Q: The target is a DUF3793 family protein from Clostridia, or possibly one domain of it: MLEAEIIAHCAPTLAGIKTANMFTYTPMNRNKLSMEIEEENRKLNCRGVFVEVLRTSEYKALVYVYRKKKLEQDLQCEGACALLKDCGYECQETDCCIRQLQERFFEKDGFPHEVGLFLGYPLDDVTGFIEQKGKNYKCCGIWKVYGNEKQTQMLFRKLKKCSEIYRRLFADGRSILQLTVAA

The starting design is a 71-residue minibinder: MLEGYSEREKKRIVLINALENYEIEQGLGISSPYDKLTDEELKKKIRELIKELDESEREKFKEMLKKYGVI

In silico complex, binder last:
Amino acid sequence: MLEAEIIAHCAPTLAGIKTANMFTYTPMNRNKLSMEIEEENRKLNCRGVFVEVLRTSEYKALVYVYRKKKLEQDLQCEGACALLKDCGYECQETDCCIRQLQERFFEKDGFPHEVGLFLGYPLDDVTGFIEQKGKNYKCCGIWKVYGNEKQTQMLFRKLKKCSEIYRRLFADGRSILQLTVAA
Amino acid sequence: MLEGYSEREKKRIVLINALENYEIEQGLGISSPYDKLTDEELKKKIRELIKELDESEREKFKEMLKKYGVI
């Protein structure tokens, strides 16, 4: 069930403390994936949370769950604009950027290096990852840190605690709507 | 779409999905080539991951592996 997987993998986004999360999803019936995505969007869009598919393969989909307003703010930063331009992005409008990201995933087997920007990672960490080719990081938690180590480690603890709390609340019977902060 | 796969292949697909999400959640990297590993390479990778887990995470991971018939 897609609802359960969103709660399991996207709690920080549902809680409003992170721009976005993504996860791989193996649907029980691939022909119904679009309906599952529509259903979650119908529940979540009024709370500012949106669900997209970044890539599909024969048996899995890469699902992207994001807060549109937070993403708009992150992508409008001057350094983010420069990074996206360097990666071949042709426009700065958020929905257009997501479509271009989908094209990037289609062209490659791996993840586009700039994907951290779409997940709300600090710009220094995204650029550092690209420049150092994933090496020479200061520490690693939910992502590889090149910028402010102390501040980011505090954030990692907050995000991991959020995920644990949400897992427990869902197991106790809370729905995705009850768990999603309105913004 | 899983109808054309054997029971071994279905278990492998679900296991790979769980491993990919585990790595994403642990910040171990953005790309995962699990689809390209042989069954033996996958088993070796799983054993390596278990060694790095603390006690509570190890229990959750073992329950996942048991569910998929790995242990």

Where does it sit?

A: Its first helix lies against the target's Phe23, Thr24, Thr26, Tyr59, Lys60 and Phe111. All structures and binding outcomes here are computed, not measured.

Q: What does Y22K do?

A: Binder Tyr22, in the first helix, has no lasting target contact. The mutant is expected to be a stronger binder and becomes the best design so far. Lys22 makes no lasting contact either, but binder Glu25 reaches target Tyr121 and Ile142, and binder Leu28 meets target Lys144, while binder Asp35 loses a salt bridge. The benefit is probably indirect.

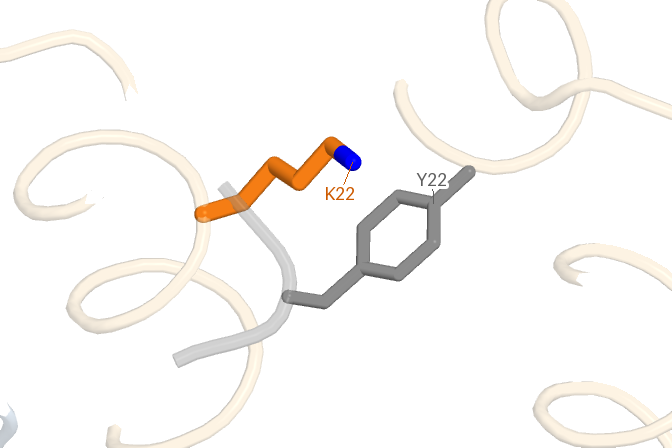
Y22K is shown with the old side chain gray and the new orange; target residues, otherwise blue, are too distant to draw. In every panel, a dashed line is a polar contact in that particular model; the text goes by what most predictions agree on, which may be fewer bonds.

Q: How about Y5M with N17P?

A: Binder loop residue Tyr5 grazes target Arg30 and Tyr59, while binder Asn17 rests on target Thr24 and hydrogen-bonds to Thr26. Computed binding goes down sharply, and the mutant cannot be placed reliably. Proline may disrupt the first helix, though the edits are not separated.

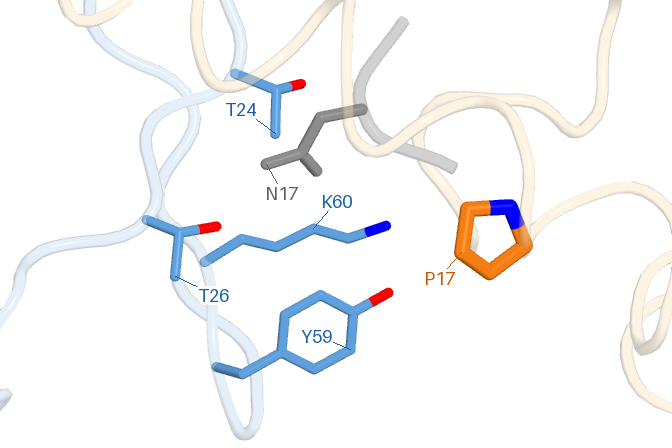
N17P is overlaid on the earlier pose beside target Thr24, Thr26, Tyr59 and Lys60.

Q: And E20F with L28M?

A: In the binder, helical Glu20 forms a salt bridge with target Lys60, and loop residue Leu28 touches target Phe129 and Lys144. This pair is predicted to diminish binding. No dependable pose emerges, but losing the charge pair is a plausible cause.

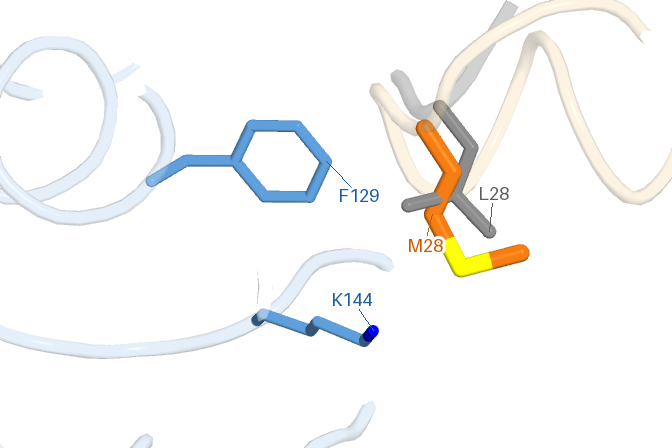
L28M appears with target Phe129 and Lys144.

Q: What happens with M1W?

A: The binder's terminal Met1 only brushes target Met28. Computed binding stays about level, so the edit is left behind. Trp1 spreads over target Thr26, Pro27, Arg30 and Tyr59 and forms a backbone hydrogen bond with Met28. Ordering a flexible end may cost what these contacts provide.

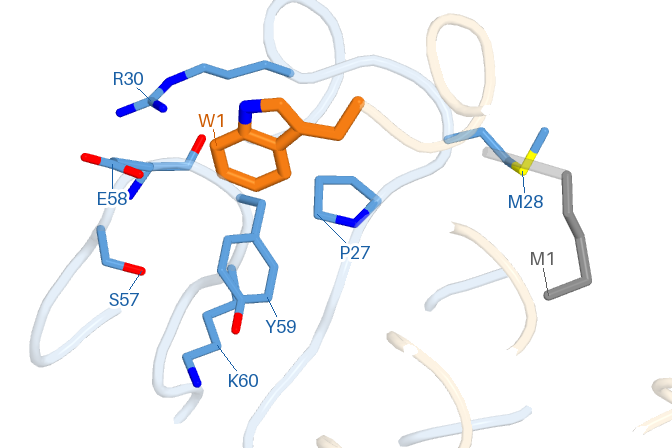
M1W, with the old binder overlaid on the new pose, appears near target Pro27, Met28, Arg30 and Tyr59.

Q: What about E20D with K60I?

A: Binder Glu20 pairs with target Lys60, while the binder's own Lys60, in its third helix, lies near the similarly positive target Arg167. The modelled interface holds roughly steady, and neither edit is kept. Asp20 preserves the salt bridge and Ile60 rests on Arg167, but lost packing at binder Asn21 and Leu28 may offset any relief from repulsion.

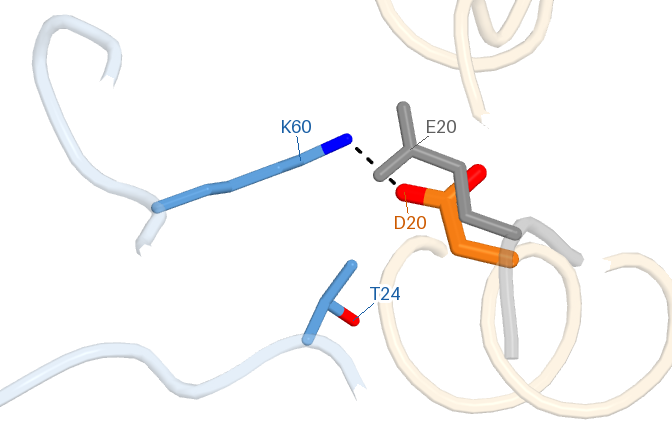
E20D is shown beside target Thr24 and Lys60.

Q: How does E3S with I13L fare?

A: Binder loop residue Glu3 hydrogen-bonds to target Asn29 and, backbone to backbone, Met28. Binder Ile13, in the first helix, lies against target Thr26 and Tyr59. The mutant is expected to be a weaker binder, and its placement is uncertain. Serine may be too short, or leucine's different branching may fit poorly.

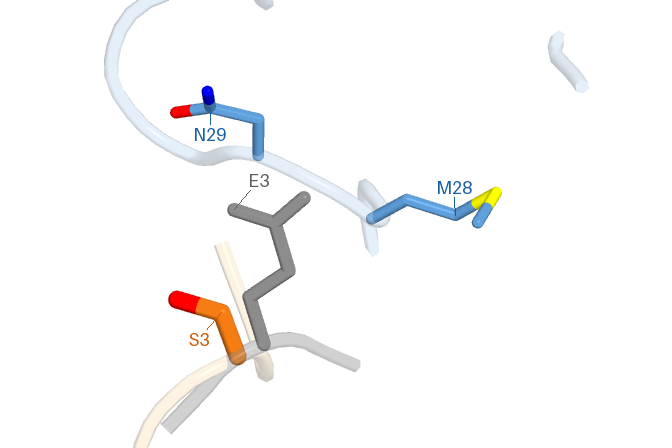
E3S appears with target Met28 and Asn29.

Q: And M1V with L28V?

A: Binder Met1 skims target Met28, and binder Leu28 contacts target Phe129 and Lys144. Predicted binding hardly changes, so neither edit stays. Val1 makes backbone hydrogen bonds with target Pro27 and Met28, while the shorter Val28 reaches only Phe129. Gains and losses may cancel.

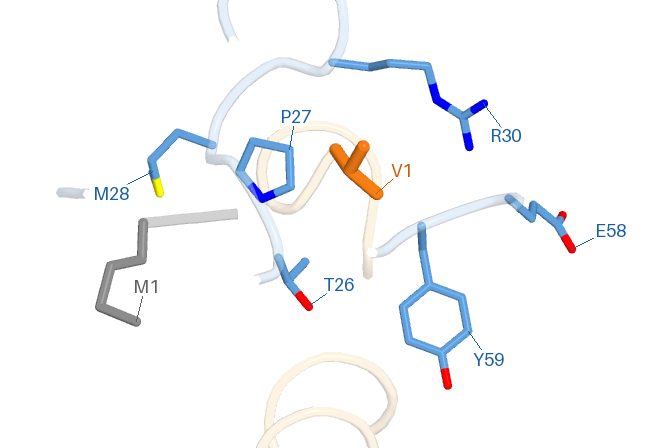
M1V, with the old binder overlaid on the new pose, appears near target Thr26, Pro27, Met28 and Arg30.

Q: What comes of L28Y with S56F?

A: Binder Leu28 sits against target Phe129 and Lys144, and binder Ser56, in the third helix, scarcely reaches target Glu164. The modelled interface improves, and both edits carry forward. Tyr28 keeps leucine's partners, adds target Trp143 and hydrogen-bonds to the Lys144 backbone. Phe56 leans on Glu164, and the backbone of binder Gln26 bonds to target Tyr121. Either ring could help by covering more surface.

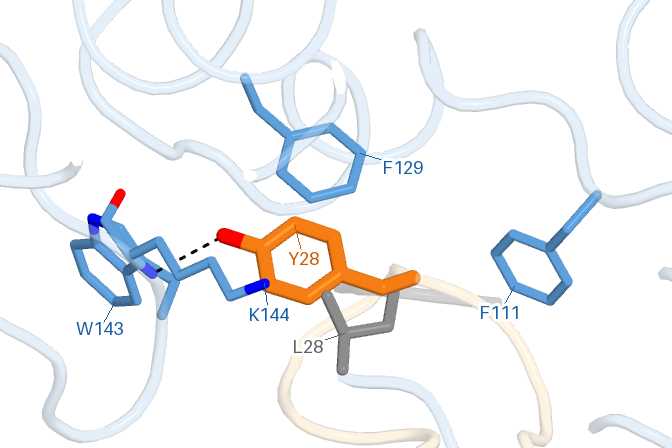
L28Y is shown among target Phe111, Phe129, Trp143 and Lys144.

Q: What about Y28A with F56S?

A: These replace the binder rings touching target Phe129, Trp143, Lys144 and Glu164. Computed binding goes down. Ala28 retains only Phe129, Ser56 hardly meets Glu164, and the Gln26 bond disappears. This suggests at least one ring matters, without showing which.

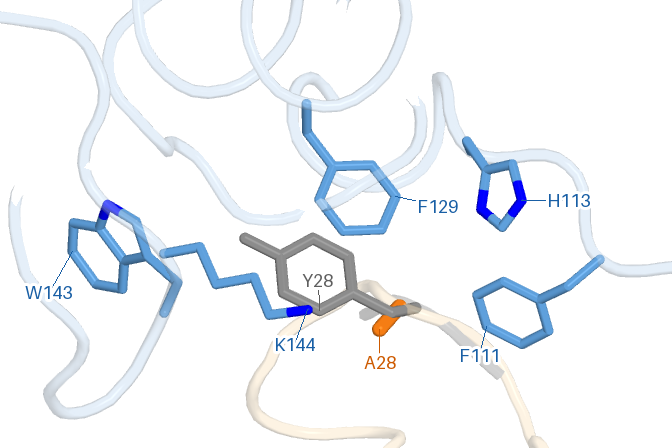
Y28A appears near target Phe129, Trp143 and Lys144.

Q: How does L2Y with N17L turn out?

A: Binder Leu2, in the opening loop, touches target Thr26, to which binder Asn17 hydrogen-bonds. The pair is predicted to boost binding and joins the best design so far. Tyr2 covers target Thr26 and Met28, Leu17 settles against target Thr24 and Lys60, and binder Tyr5 gains a hydrogen bond to target Arg30. Threonine methyl groups and lysine's carbon chain may suit nonpolar partners.

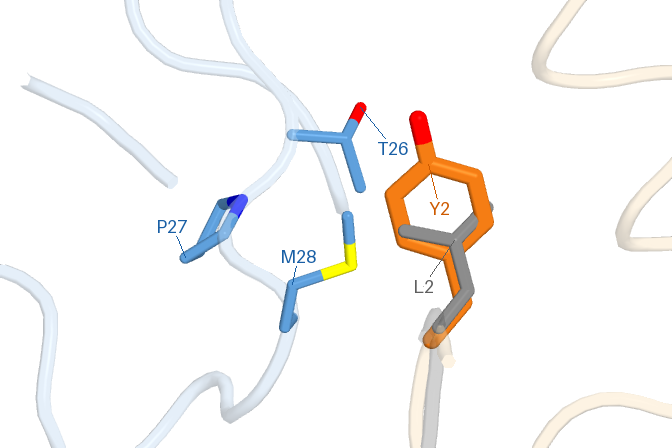
L2Y is shown with target Thr26, Pro27 and Met28.

Q: And Y28E with F56Y?

A: Binder Tyr28 contacts target Phe129, Trp143 and Lys144, while binder Phe56 now touches target Glu164 and Arg167. The modelled interface deteriorates greatly. Glu28 gains a salt bridge with Lys144 but loses Trp143 and the backbone hydrogen bond. Since Tyr56 keeps its partners, the likelier cause is exchanging a ring for a charge beside aromatic target residues.

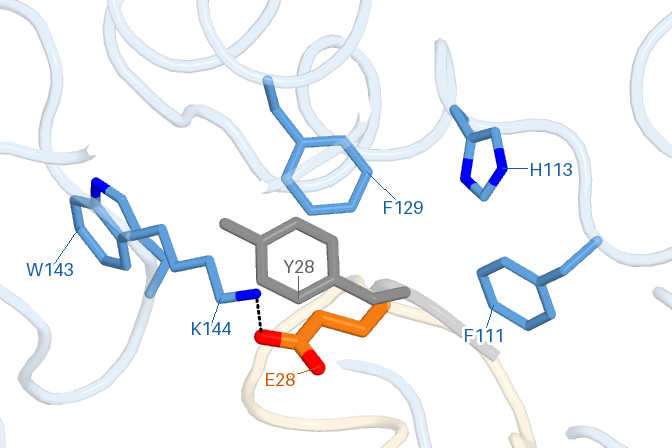
Y28E appears near target Phe129, Trp143 and Lys144.

Q: What do I24S and G27W do together?

A: Binder Ile24, in the first helix, nestles among target Met22, Phe23, Leu62 and Phe111. Binder loop residue Gly27 lightly contacts a patch including target Phe111, His113 and Val115. This mutant is expected to be a much weaker binder, with no trustworthy pose. Serine probably gives up hydrophobic packing, and tryptophan may not fit where glycine does.

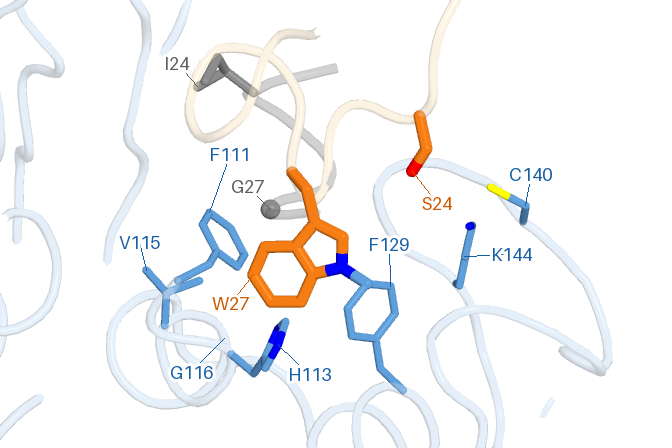
G27W and I24S are shown with target Phe111, His113, Val115 and Phe129.

Q: What about E59V?

A: Binder Glu59, in the third helix, has no persistent target partner. Computed binding is essentially unchanged, and glutamate stays. Val59 finds no partner either, so this position probably contributes little.

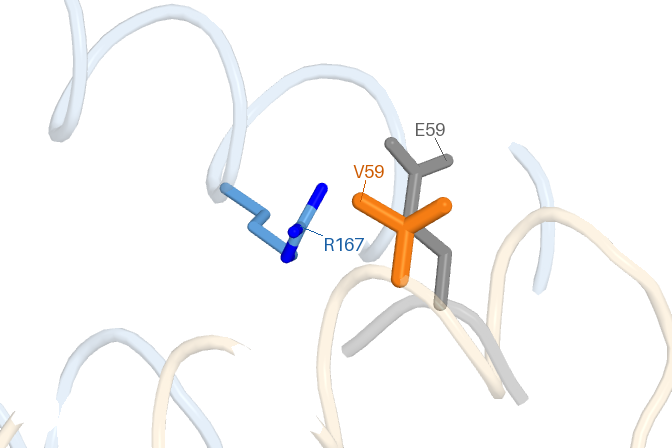
E59V appears with target Arg167.

Q: And E57D with M64K?

A: Neither Glu57 nor Met64, both in the binder's third helix, touches the target consistently. Computed binding goes up, making this the best design so far. Asp57 forms a salt bridge with target Arg167, and Lys64 another with target Glu5. These charge pairs may outweigh losses that include the bridge from binder Asp54 to target Lys160.

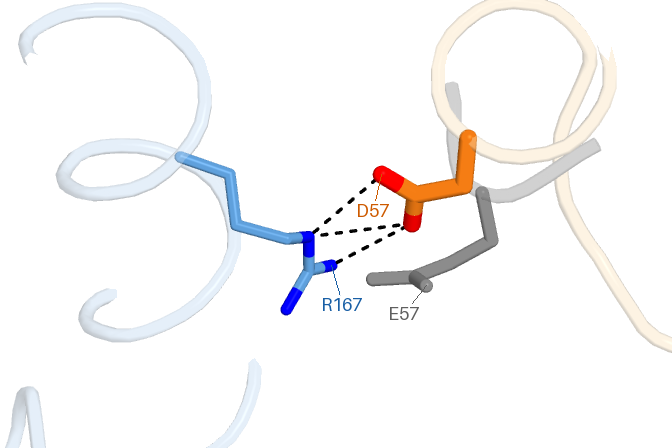
E57D, with the old binder overlaid on the new pose, appears beside target Arg167.

Q: How does I16V with D57N fare?

A: Binder Ile16, in the first helix, grazes target Tyr59 and Lys60, while binder Asp57 pairs with target Arg167. The edits are predicted to diminish binding. Val16 remains peripheral, and neutral Asn57 hydrogen-bonds to Arg167 without a salt bridge. The lost charge is the likelier cause, though valine could contribute.

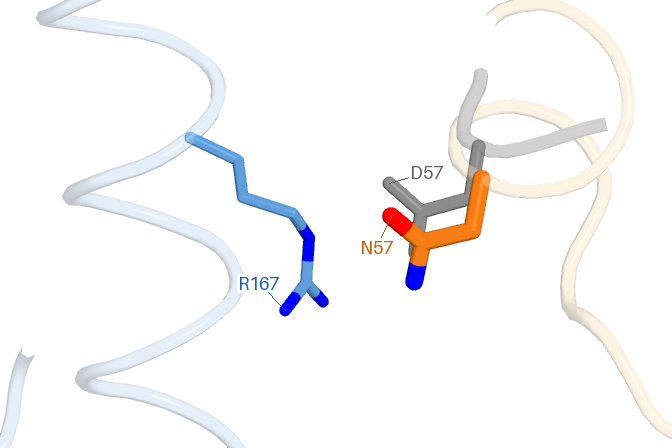
D57N is shown beside target Arg167.

Q: What happens with Y5F and K60F?

A: Binder Tyr5 touches target Tyr59 and hydrogen-bonds to Arg30, while binder Lys60 just reaches target Ala171. Computed binding goes down steeply. The binder shifts: Phe5 keeps only Tyr59, Phe60 makes glancing contacts, and binder Glu3 loses its bonds to target Met28 and Asn29. Removing tyrosine's hydroxyl may loosen the opening loop, although Phe60 could also drive the shift.

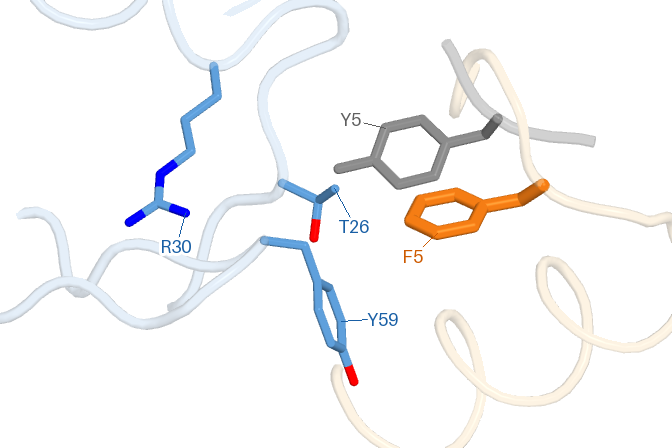
Y5F appears with target Thr26, Arg30 and Tyr59.

Q: And E25N with T38S?

A: Binder Glu25, in the first helix, hydrogen-bonds through its backbone to target Tyr121. Binder loop residue Thr38 has no regular contact. The modelled interface deteriorates severely. Neither new residue holds a target contact, and the binder moves, losing packing between its Leu17 and target Thr24. The contacts do not explain so large an effect.

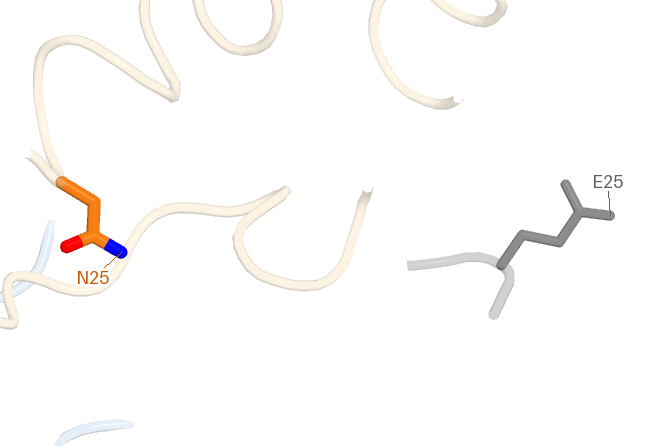
E25N is shown with the old binder overlaid on the new pose and no target residue near enough to draw.

Q: Which design is best overall?

A: The one carrying L2Y, N17L, Y22K, L28Y, S56F, E57D and M64K. It has a confidently modelled interface and is expected to be a much stronger binder than the start.

Its sequence is: MYEGYSEREKKRIVLILALENKEIEQGYGISSPYDKLTDEELKKKIRELIKELDEFDREKFKEKLKKYGVI

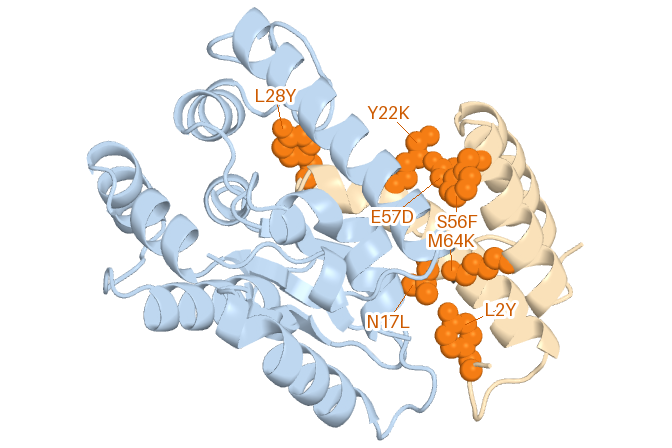
The final complex shows the target in pale blue, the binder in pale orange and the changed side chains as orange spheres.

Q: What does this target want from a binder?

A: The predictions favor a first helix with hydrophobic Ile13, Leu17 and Ile24 covering the target surface from Tyr59 to Phe111. Alongside them, binder Asn21 bonds to the target's Thr24 backbone, and an acid at binder position 20 pairs with target Lys60.

In the binder's loops, they favor tyrosines: Tyr2 against target Met28, Tyr5 bonding to target Arg30, and Tyr28 against target Phe129, Trp143 and Lys144. Binder Glu3, Glu25 and Gln26 add backbone hydrogen bonds. In the third helix, they favor Phe56 and Asp57 against target Arg167, and Lys64 opposite target Glu5.

Most of this evidence comes from paired edits, so individual credit is tentative. With that caution, the predictions disfavor proline within the first helix, a small polar residue at binder position 24 with bulk at 27, alanine or glutamate at 28, and losing the hydroxyl at 5 or the acids at 3, 20, 25 and 57. Extra contacts at binder position 1 bring no predicted gain.